Editing a nanobody against an archaeal HTH iclR-type domain

The binder covered a surface made mostly of two loops, one rich in polar and charged side chains, the other carrying a phenylalanine and a threonine between two prolines. Adjoining strands and a small piece of helix completed the site. The target was an HTH iclR-type domain-containing protein from a Candidatus Bathyarchaeota archaeon, possibly a single domain of it.

Target sequence: MIKRRNIWRELEVGFGGGSKFRILLHLALHHKEAHTKYSLVRATGLRTPTVGEYLRTLVKLGWVKEYPFTPRTYQINIDHIVVKCFIDFLEKIKNIKGLATQ

Starting nanobody (VHH): QVQLQESGGGLVQAGGSLRLSCAVSGSTLRPDNMGWYRQAPGKQREFVASISLEGKTNYRDSVKGRFTISRDNAKNTVYLQMNSLKPEDTAVYYCNALIEIPDDPGRFRNYWGQGTQVTVSS

In silico complex, binder last:
């Protein structure tokens, strides 16, 4: 019963961004990778239109780079200062011993 | 270890031609996409052309009809034939390869070459 929560779920709930936060979190935790929309749908469990809409928002903010080729992929933009700070925050959380990071 | 090696850059007069090559080594998978970007002094890196494993191409509008991208899958090599060169094409040209992470469908890594200088004089 107590194994269902982990720190990433706690961040989702605590920041109040709703389930779309999973998209940003996944991209940031895997910041060295480019992702198709469908791999993000699989990773987050969100519906395709929801993933697509939020990706467009993140691209507009400059937080995510879109490579609109074949295949179309998305990667978090580590050159954006807010993104860099967010990744640093996540890395610090990952390095805390005793946390259930899954 | 994946490595991208560009070649074929140089100095050419306006109206001339150059052929860039980029070979990918150290990968067990063929790139799903290969391409070229360029960066002129004081400007951001910009897309030039791309080609998928199946041969689908994309071009920046300003190079359409003058540049042709192709690939040789047996050699893991991409080519950029640049014709009717203009001084505005002067830049460092960077090769790019998009390679799927083994056993993780839909997740990729982008690899970049170190760049080759193309200079077009008037």
């Amino acid at each position: 019963m107590i194994k269902r929560r982990n720190i990433w779920r706690e961040l989702e709930v605590g920041f109040g961004g709703g389930s779309k936060f999973r998209i940003l979190l996944h991209l940031a935790l895997h910041h060295k990778e480019a992702h198709t929309k469908y791999s993000l749908v699989r990773a987050t469990g969100l519906r395709t239109p929801t993933v697509g809409e939020y990706l467009r928002t993140l691209v507009k903010l400059g937080w995510v780079k879109e490579y609109p080729f074949t295949p179309r992929t998305y990667q978090i933009n580590i050159d954006h200062i807010v993104v860099k700070c967010f990744i640093d925050f996540l890395e610090k959380i990952k390095n805390i011993k005793g946390l259930a990071t899954q | 270890q994946v490595q991208l090696q560009e070649s074929g850059g140089g100095l050419v007069q306006a109206g001339g031609s150059l052929r860039l090559s980029c070979a990918v080594s150290g990968s067990t998978l063929r790139p799903d996409n290969m391409g070229w970007y360029r960066q002129a002094p004081g400007k951001q890196r910009e897309f030039v052309a791309s080609i998928s494993l199946e041969g689908k191409t994309n071009y920046r509008d300003s190079v359409k009809g003058r540049f042709t991208i192709s690939r040789d899958n047996a050699k893991n090599t991409v080519y950029l034939q640049m014709n009717s060169l203009k001084p505005e094409d002067t830049a460092v040209y960077y090769c790019n390869a998009l390679i799927e992470i083994p056993d993780d469908p839909g997740r990729f890594r982008n690899y970049w070459g170190q760049g080759t200088q193309v200079t077009v004089s008037s």

All structures and changes in binding were predicted, and none was measured. Residues were numbered sequentially along each chain, not by an antibody scheme, and every edit was made on the binder.

Round 1 combined Asp32→Phe + Asn33→Gln + Ser50→Trp + Arg109→Lys. In CDR1, Asn33 had hydrogen-bonded to the backbone of target Thr70, and in CDR2, Ser50 had rested against target Phe69. Binder Asp32 and Arg109 had only grazed the site. The variant was predicted to be a far weaker binder than the start, which remained the running best. No reliable pose emerged. Tryptophan may have crowded target Phe69, but the edits could not be separated.

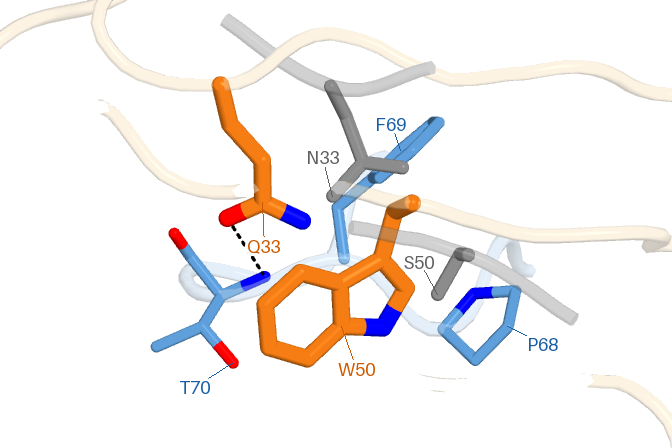
Asn33→Gln and Ser50→Trp, with old side chains in gray, new ones in orange, and target Pro68, Phe69 and Thr70 in blue. Dashes in these pictures mark polar contacts in a single prediction; the text goes by what most predictions agree on, which may be fewer bonds.

Round 2 tried Ser50→Pro + Asn58→Gly + Arg107→Ala + Phe108→Trp. Binder Ser50 and Asn58 had both touched target Phe69. In CDR3, Arg107 had bonded to target His30 and Glu33, while Phe108 had paired its backbone with target Ala34 and lain against Thr36, Pro71 and Thr73. With these edits introduced, predicted affinity fell sharply. The complex could not be modelled with confidence, perhaps because contacts with both target loops were disturbed at once.

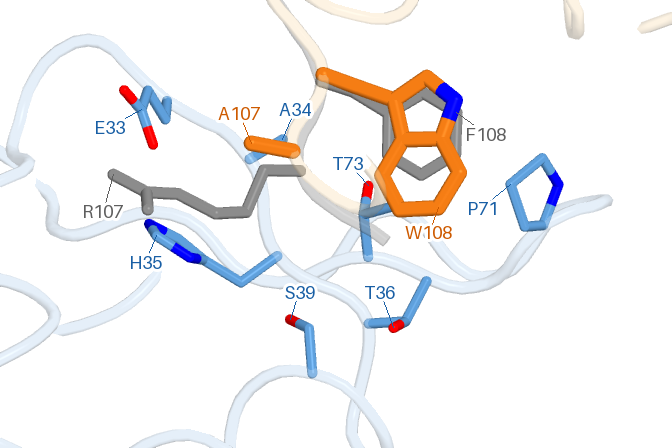
Phe108→Trp and Arg107→Ala, overlaid on the earlier pose, with target Glu33, Ala34, Thr36 and Thr73.

Round 3 made Ser52→Ala in CDR2, where the serine had sat against target Thr70. With the edit applied, predicted binding was roughly maintained, and the running best did not change. Alanine kept the contact, and binder Asn110 gained a hydrogen bond to target Gln75. The serine hydroxyl seemed dispensable.

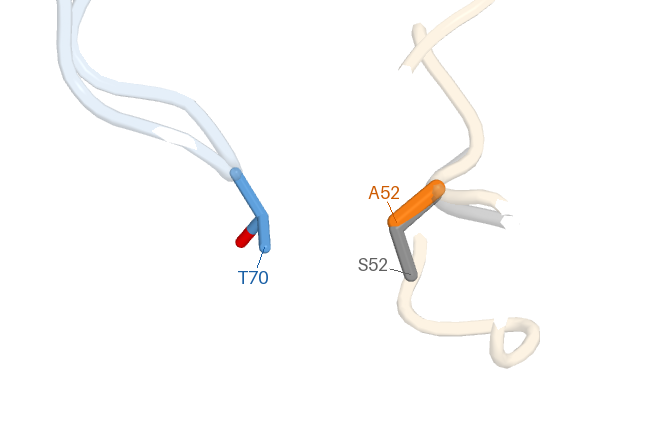
Ser52→Ala beside target Thr70.

Round 4 put Ser52→Tyr at the same contact with target Thr70. With the running best as the baseline, the edit greatly lowered computed affinity. No dependable pose was found. Since alanine had been tolerated, the likely problem was fitting an aromatic ring into a space suited to a small residue.

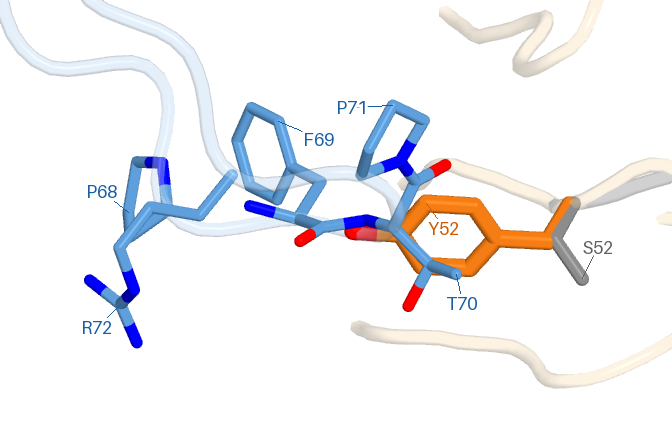
Ser52→Tyr, overlaid on the earlier pose, with target Pro68 through Arg72.

Round 5 combined Asn33→Lys + Ser50→Asn + Leu98→Tyr + Ile101→Thr. The old residues, the last two in CDR3, had contacted target Thr70, Phe69, Pro71 and Glu33, respectively. The predicted affinity conferred by this set trailed that of the running best by a wide margin. The binder's placement became uncertain. Larger side chains around the target's proline-containing loop may have left it too little room.

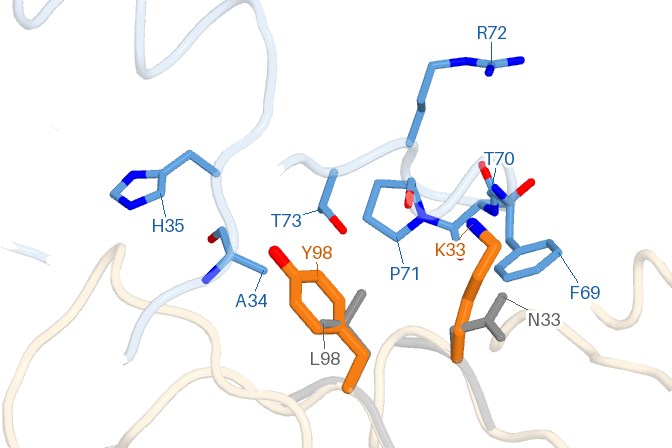
Leu98→Tyr and Asn33→Lys, overlaid on the earlier pose, with target Phe69, Thr70 and Pro71.

Round 6 paired Asp32→Asn + Ser52→Asp. The aspartate had brushed target Thr70 and Pro71, and the serine had leaned on that same threonine. Built from the running best, the variant was modelled as the weaker binder. It gave no trustworthy pose. Burying a carboxylate at position 52 was a plausible cost, though that edit was not tested alone.

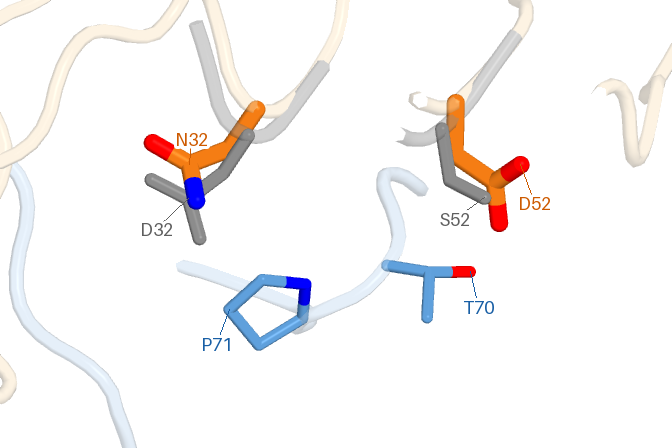
Asp32→Asn and Ser52→Asp near target Thr70 and Pro71.

Round 7 made Arg107→Glu. The arginine had lain against target His30, hydrogen-bonded to it, and formed a salt bridge with target Glu33. With glutamate introduced, predicted affinity fell steeply. No bound arrangement was well supported, but the charge reversal probably replaced attraction to target Glu33 with repulsion.

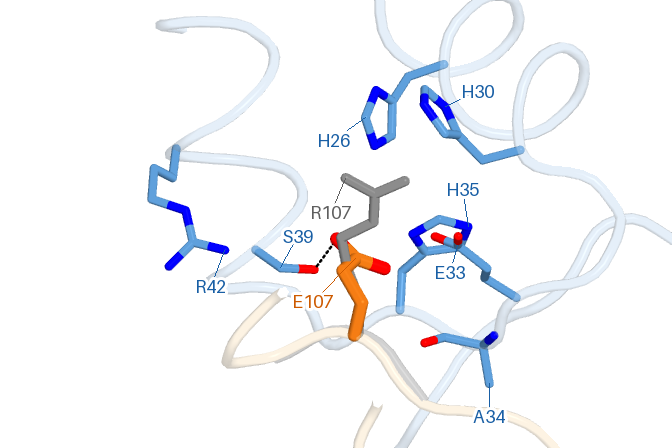
Arg107→Glu with target His30, Glu33 and His35.

Round 8 tried Asp32→Tyr + Lys56→Arg + Leu98→Gln + Gly106→Ser. Binder Asp32 and Lys56 had lightly touched target Thr70, and Leu98 had met target Pro71. The backbone of Gly106, in CDR3, had hydrogen-bonded to target Thr36 and Ser39. With the set applied, binding was predicted to be reduced. The pose was too uncertain to show why, and the starting design was still the running best.

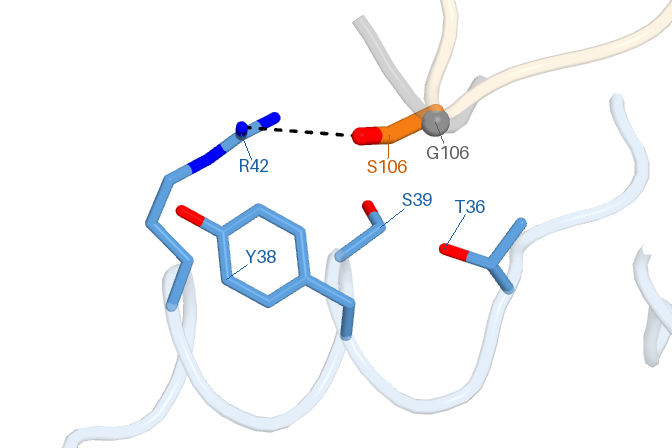
Gly106→Ser with target Thr36, Tyr38, Ser39 and Arg42.

Round 9 made Asn110→Ile in CDR3, where the asparagine had scarcely reached target Ala34, Tyr67 and Gln75. Against the running best, the edit raised predicted affinity, and it was carried forward. Isoleucine settled against target Tyr67, whose ring probably suited a hydrocarbon neighbor better than an amide. Elsewhere, framework Phe47 moved from target Phe69 to Pro68, binder Ser50 hydrogen-bonded to that proline's backbone, and binder Lys56 closed onto target Thr70. Binder Leu98 and Phe108 left target Pro71.

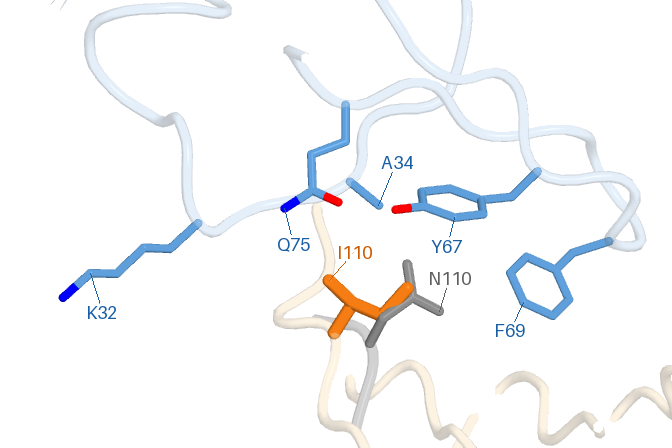
Asn110→Ile with target Ala34, Tyr67 and Gln75.

Round 10 tested Asp32→Tyr alone, at a position that now had no persistent target contact. The expected affinity with tyrosine trailed that of the running best. The ring reached target Pro71, but neighboring binder Asn33 lost its hydrogen bond to the backbone of target Thr70. The new packing apparently did not repay that loss.

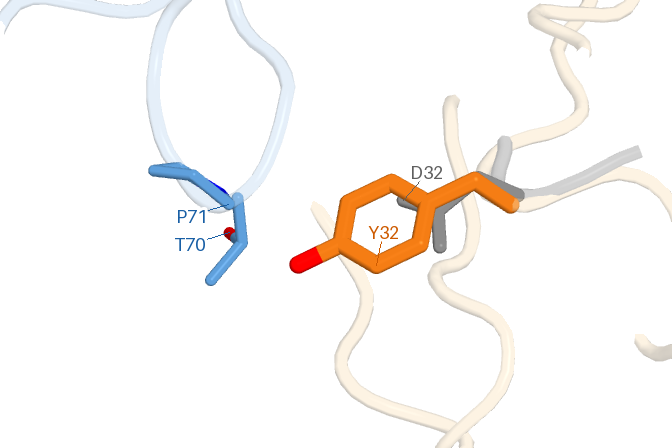
Asp32→Tyr near target Thr70 and Pro71.

Round 11 combined Ser52→Ala + Lys56→Arg + Leu98→Phe + Arg107→Leu. The serine and lysine had been next to target Thr70, the leucine against target Phe69 and Thr73, and the arginine engaged with target His30, Glu33 and His35. This variant of the running best was computed to be the weaker binder. Its Phe98 contacted target Ala34, Tyr67 and Phe69, while Leu107 touched target Glu33 and His35 without polar bonds. Binder Arg109 took over the salt bridge to Glu33, and binder Asp104 lost its bridge to target Arg42. Losing the bonds of Arg107 may have outweighed the gains.

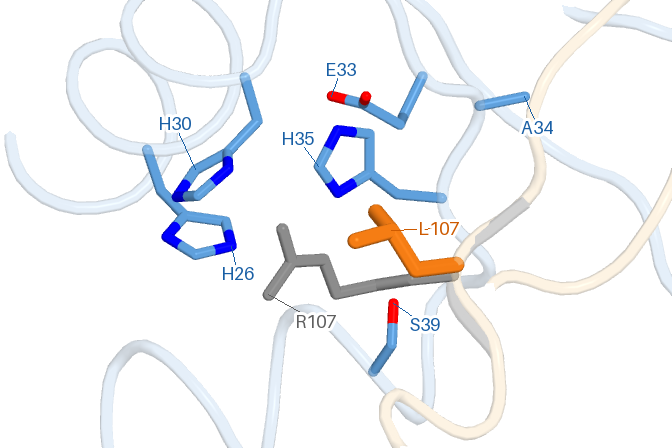
Arg107→Leu with target His30, Glu33 and His35.

Round 12 paired Leu53→Arg + Phe108→Tyr. The CDR2 leucine had made no lasting contact, while the phenylalanine had bonded through its backbone to target Ala34 and touched Thr73. With both edits introduced, predicted affinity rose, and both were kept. Tyr108 retained those contacts and added packing against target Thr36, to which the backbone of binder Gly106 gained a hydrogen bond. Arg53 stayed clear of the target. Tyrosine therefore seemed the likelier contributor, although neither edit was isolated.

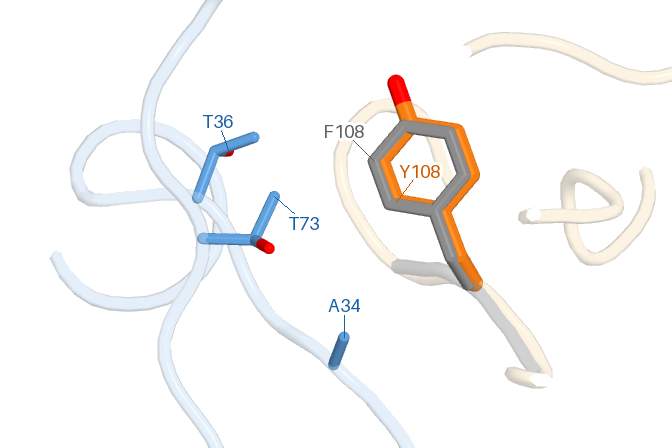
Phe108→Tyr with target Ala34, Thr36 and Thr73.

Round 13 made Asn58→Asp in CDR2, where the amide had skimmed target Pro68, Phe69 and Thr70. With the edit applied, modelled binding was greatly reduced. Aspartate grazed only Pro68, and binder Gly106 lost its recently gained bond to target Thr36. These small changes hardly explained so large a drop. Partly shielding a charge from water beside an uncharged stretch of loop may have been costly.

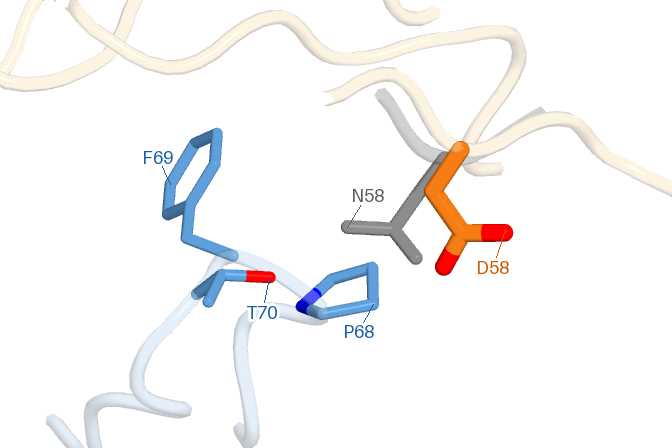
Asn58→Asp with target Pro68, Phe69 and Thr70.

Round 14 tried Arg30→Ile + Arg53→Leu + Ile101→Leu + Tyr108→Phe. Neither arginine had held a stable contact, the isoleucine had touched target Glu33, and the tyrosine had engaged target Ala34, Thr36 and Thr73. Relative to the running best, the set lowered predicted affinity substantially. Leu101 kept the Glu33 contact, but Phe108 packed against target Ala34 in place of Thr36, and binder Gly106 lost its added bond to Thr36. Undoing round 12 probably contributed, though the other edits could not be excluded.

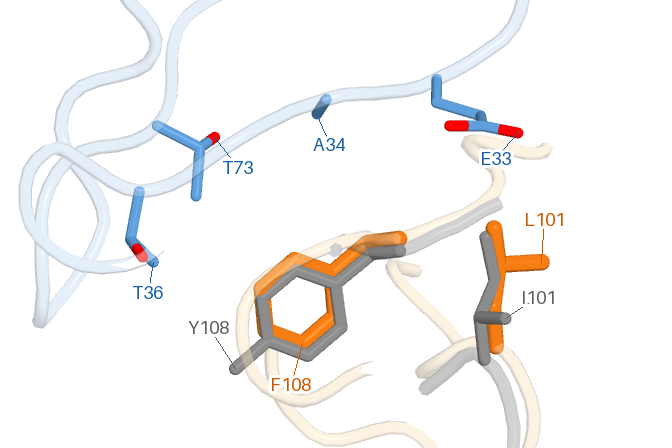
Tyr108→Phe and Ile101→Leu with target Glu33, Ala34, Thr36 and Thr73.

Round 15 made Asn96→Ile at the base of CDR3, where the asparagine had only just reached target Phe69. The predicted affinity conferred by this edit exceeded that of the running best, and it was carried forward. Isoleucine packed against target Tyr67 and Phe69, and binder Ile110 gained contact with target Glu33 and Gln75. As in round 9, a branched nonpolar side chain seemed to suit this aromatic patch better than an amide.

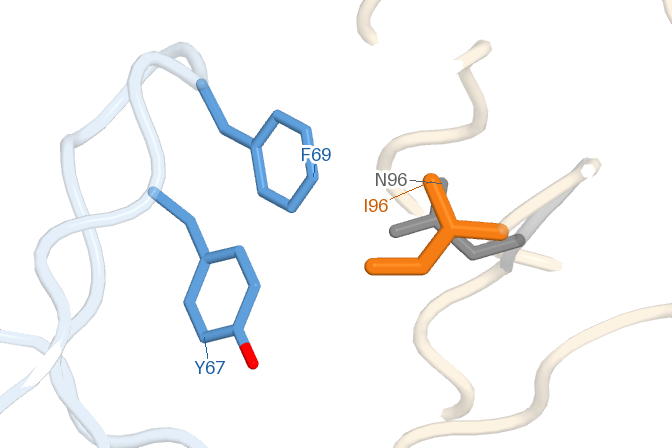
Asn96→Ile with target Tyr67 and Phe69.

Round 16 tested Gly106→Ser alone. The glycine backbone had hydrogen-bonded to target Thr36 and Ser39. Built from the running best, the variant was predicted to be the weaker binder. Serine still bonded to Thr36 and touched both residues, but the hydrogen bond to Ser39 disappeared. Binder Tyr108 also lost its packing against target Ala34, and Ile110 left target Glu33. Even a small side chain may have nudged this closely fitted stretch of CDR3 out of place.

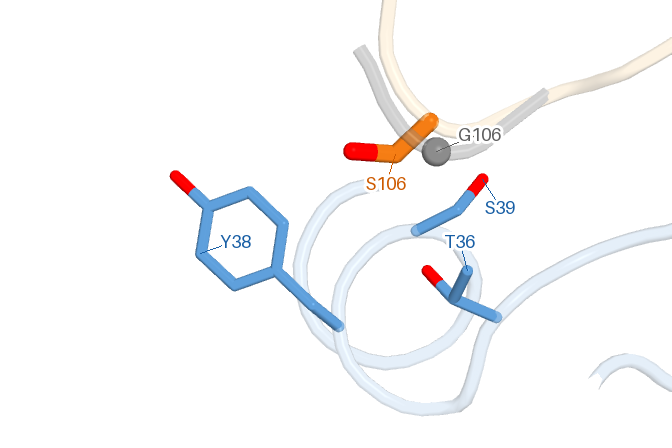
Gly106→Ser with target Thr36, Tyr38 and Ser39.

Round 17 combined Asp32→Tyr + Ser52→Ala + Ile101→Leu + Asp104→His. Binder Asp32 had lacked a regular partner, Ser52 had brushed target Thr70, Ile101 had touched target Glu33, and Asp104 had formed a salt bridge with target Arg42. With these edits introduced, computed affinity rose, and the variant became the running best. Ala52 packed against Thr70 and Leu101 against Glu33, while Tyr32 and His104 made no consistent contact. Framework Tyr37 and Phe47 reached target Phe69, and binder Tyr108 reached target Pro71, although binder Asn33 left Phe69 and Ile110 left Glu33. Closer packing around the target loop may have outweighed the lost salt bridge, but no single edit could be credited.

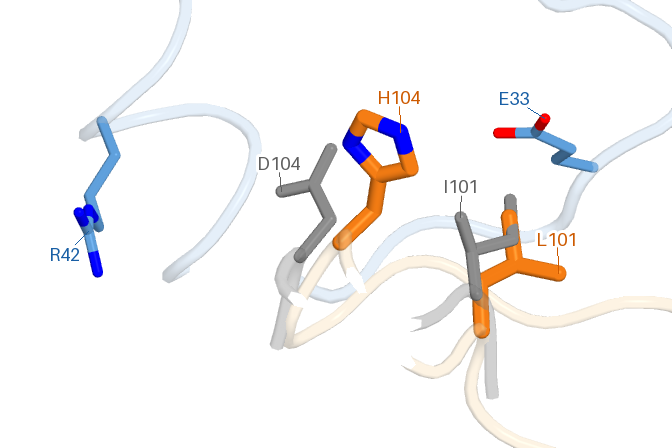
Ile101→Leu and Asp104→His with target Glu33 and Arg42.

Round 18 made Leu101→Ile, where the leucine had rested on target Glu33. With the edit applied, binding was expected to be about maintained, and leucine stayed in the running best. Isoleucine made the same contact, though binder Arg107 no longer lay against target His35. Either isomer appeared to serve.

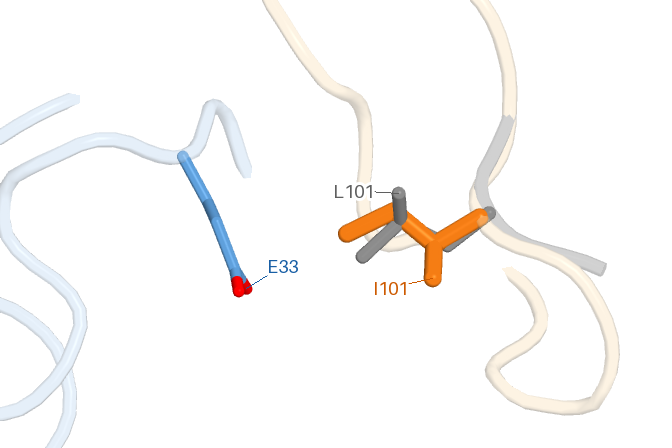
Leu101→Ile beside target Glu33.

Round 19 paired Ala52→Gln + Asn58→Tyr. The alanine had packed against target Thr70, and the asparagine had hydrogen-bonded to it. With the running best as the baseline, the pair lowered predicted affinity. Both new residues touched and hydrogen-bonded to Thr70. However, binder Tyr37 lost target Phe69, Ser50 lost its bond to target Pro68, and Lys56 left target Thr70. The added bulk probably displaced the surrounding contacts.

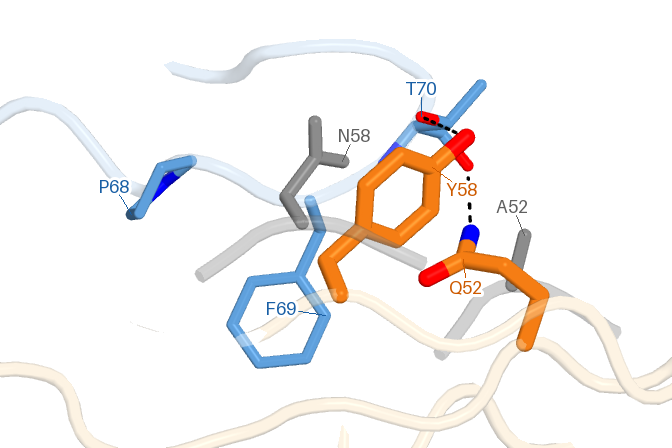
Asn58→Tyr and Ala52→Gln with target Pro68, Phe69 and Thr70.

The best design overall came from round 17 and carried Asp32→Tyr + Ser52→Ala + Leu53→Arg + Asn96→Ile + Ile101→Leu + Asp104→His + Phe108→Tyr + Asn110→Ile. It was predicted to bind far more strongly than the start, with a confidently modelled interface.

Final sequence: QVQLQESGGGLVQAGGSLRLSCAVSGSTLRPYNMGWYRQAPGKQREFVASIAREGKTNYRDSVKGRFTISRDNAKNTVYLQMNSLKPEDTAVYYCIALIELPDHPGRYRIYWGQGTQVTVSS

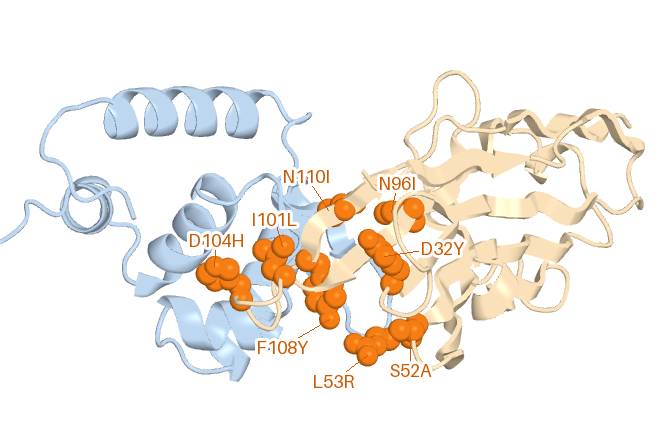
The final complex, with the target in pale blue, the binder in pale orange, and side chains that differ from the start as orange spheres.

Along the target's polar loop, the predictions favored a close fit by CDR3. That meant glycine at binder position 106 for backbone bonds to target Thr36 and Ser39, arginine at 107 for target His30 and Glu33, and an aromatic ring at 108, probably best as tyrosine. Against target Tyr67 and Phe69 they favored nonpolar packing. Isoleucines at binder positions 96 and 110 each helped as single edits, and binder Leu98, Tyr37 and Phe47 completed that surface. Position 101 accepted leucine or isoleucine.

Around target Pro68 and Thr70, the predictions favored serine or alanine at binder position 52 and keeping the hydrogen bonds of binder Asn33, Ser50 and Asn58. They disfavored negative charge at binder positions 58 and 107, bulk at 52, serine at 106, and new contacts that came at the expense of hydrogen bonds to the target's backbone.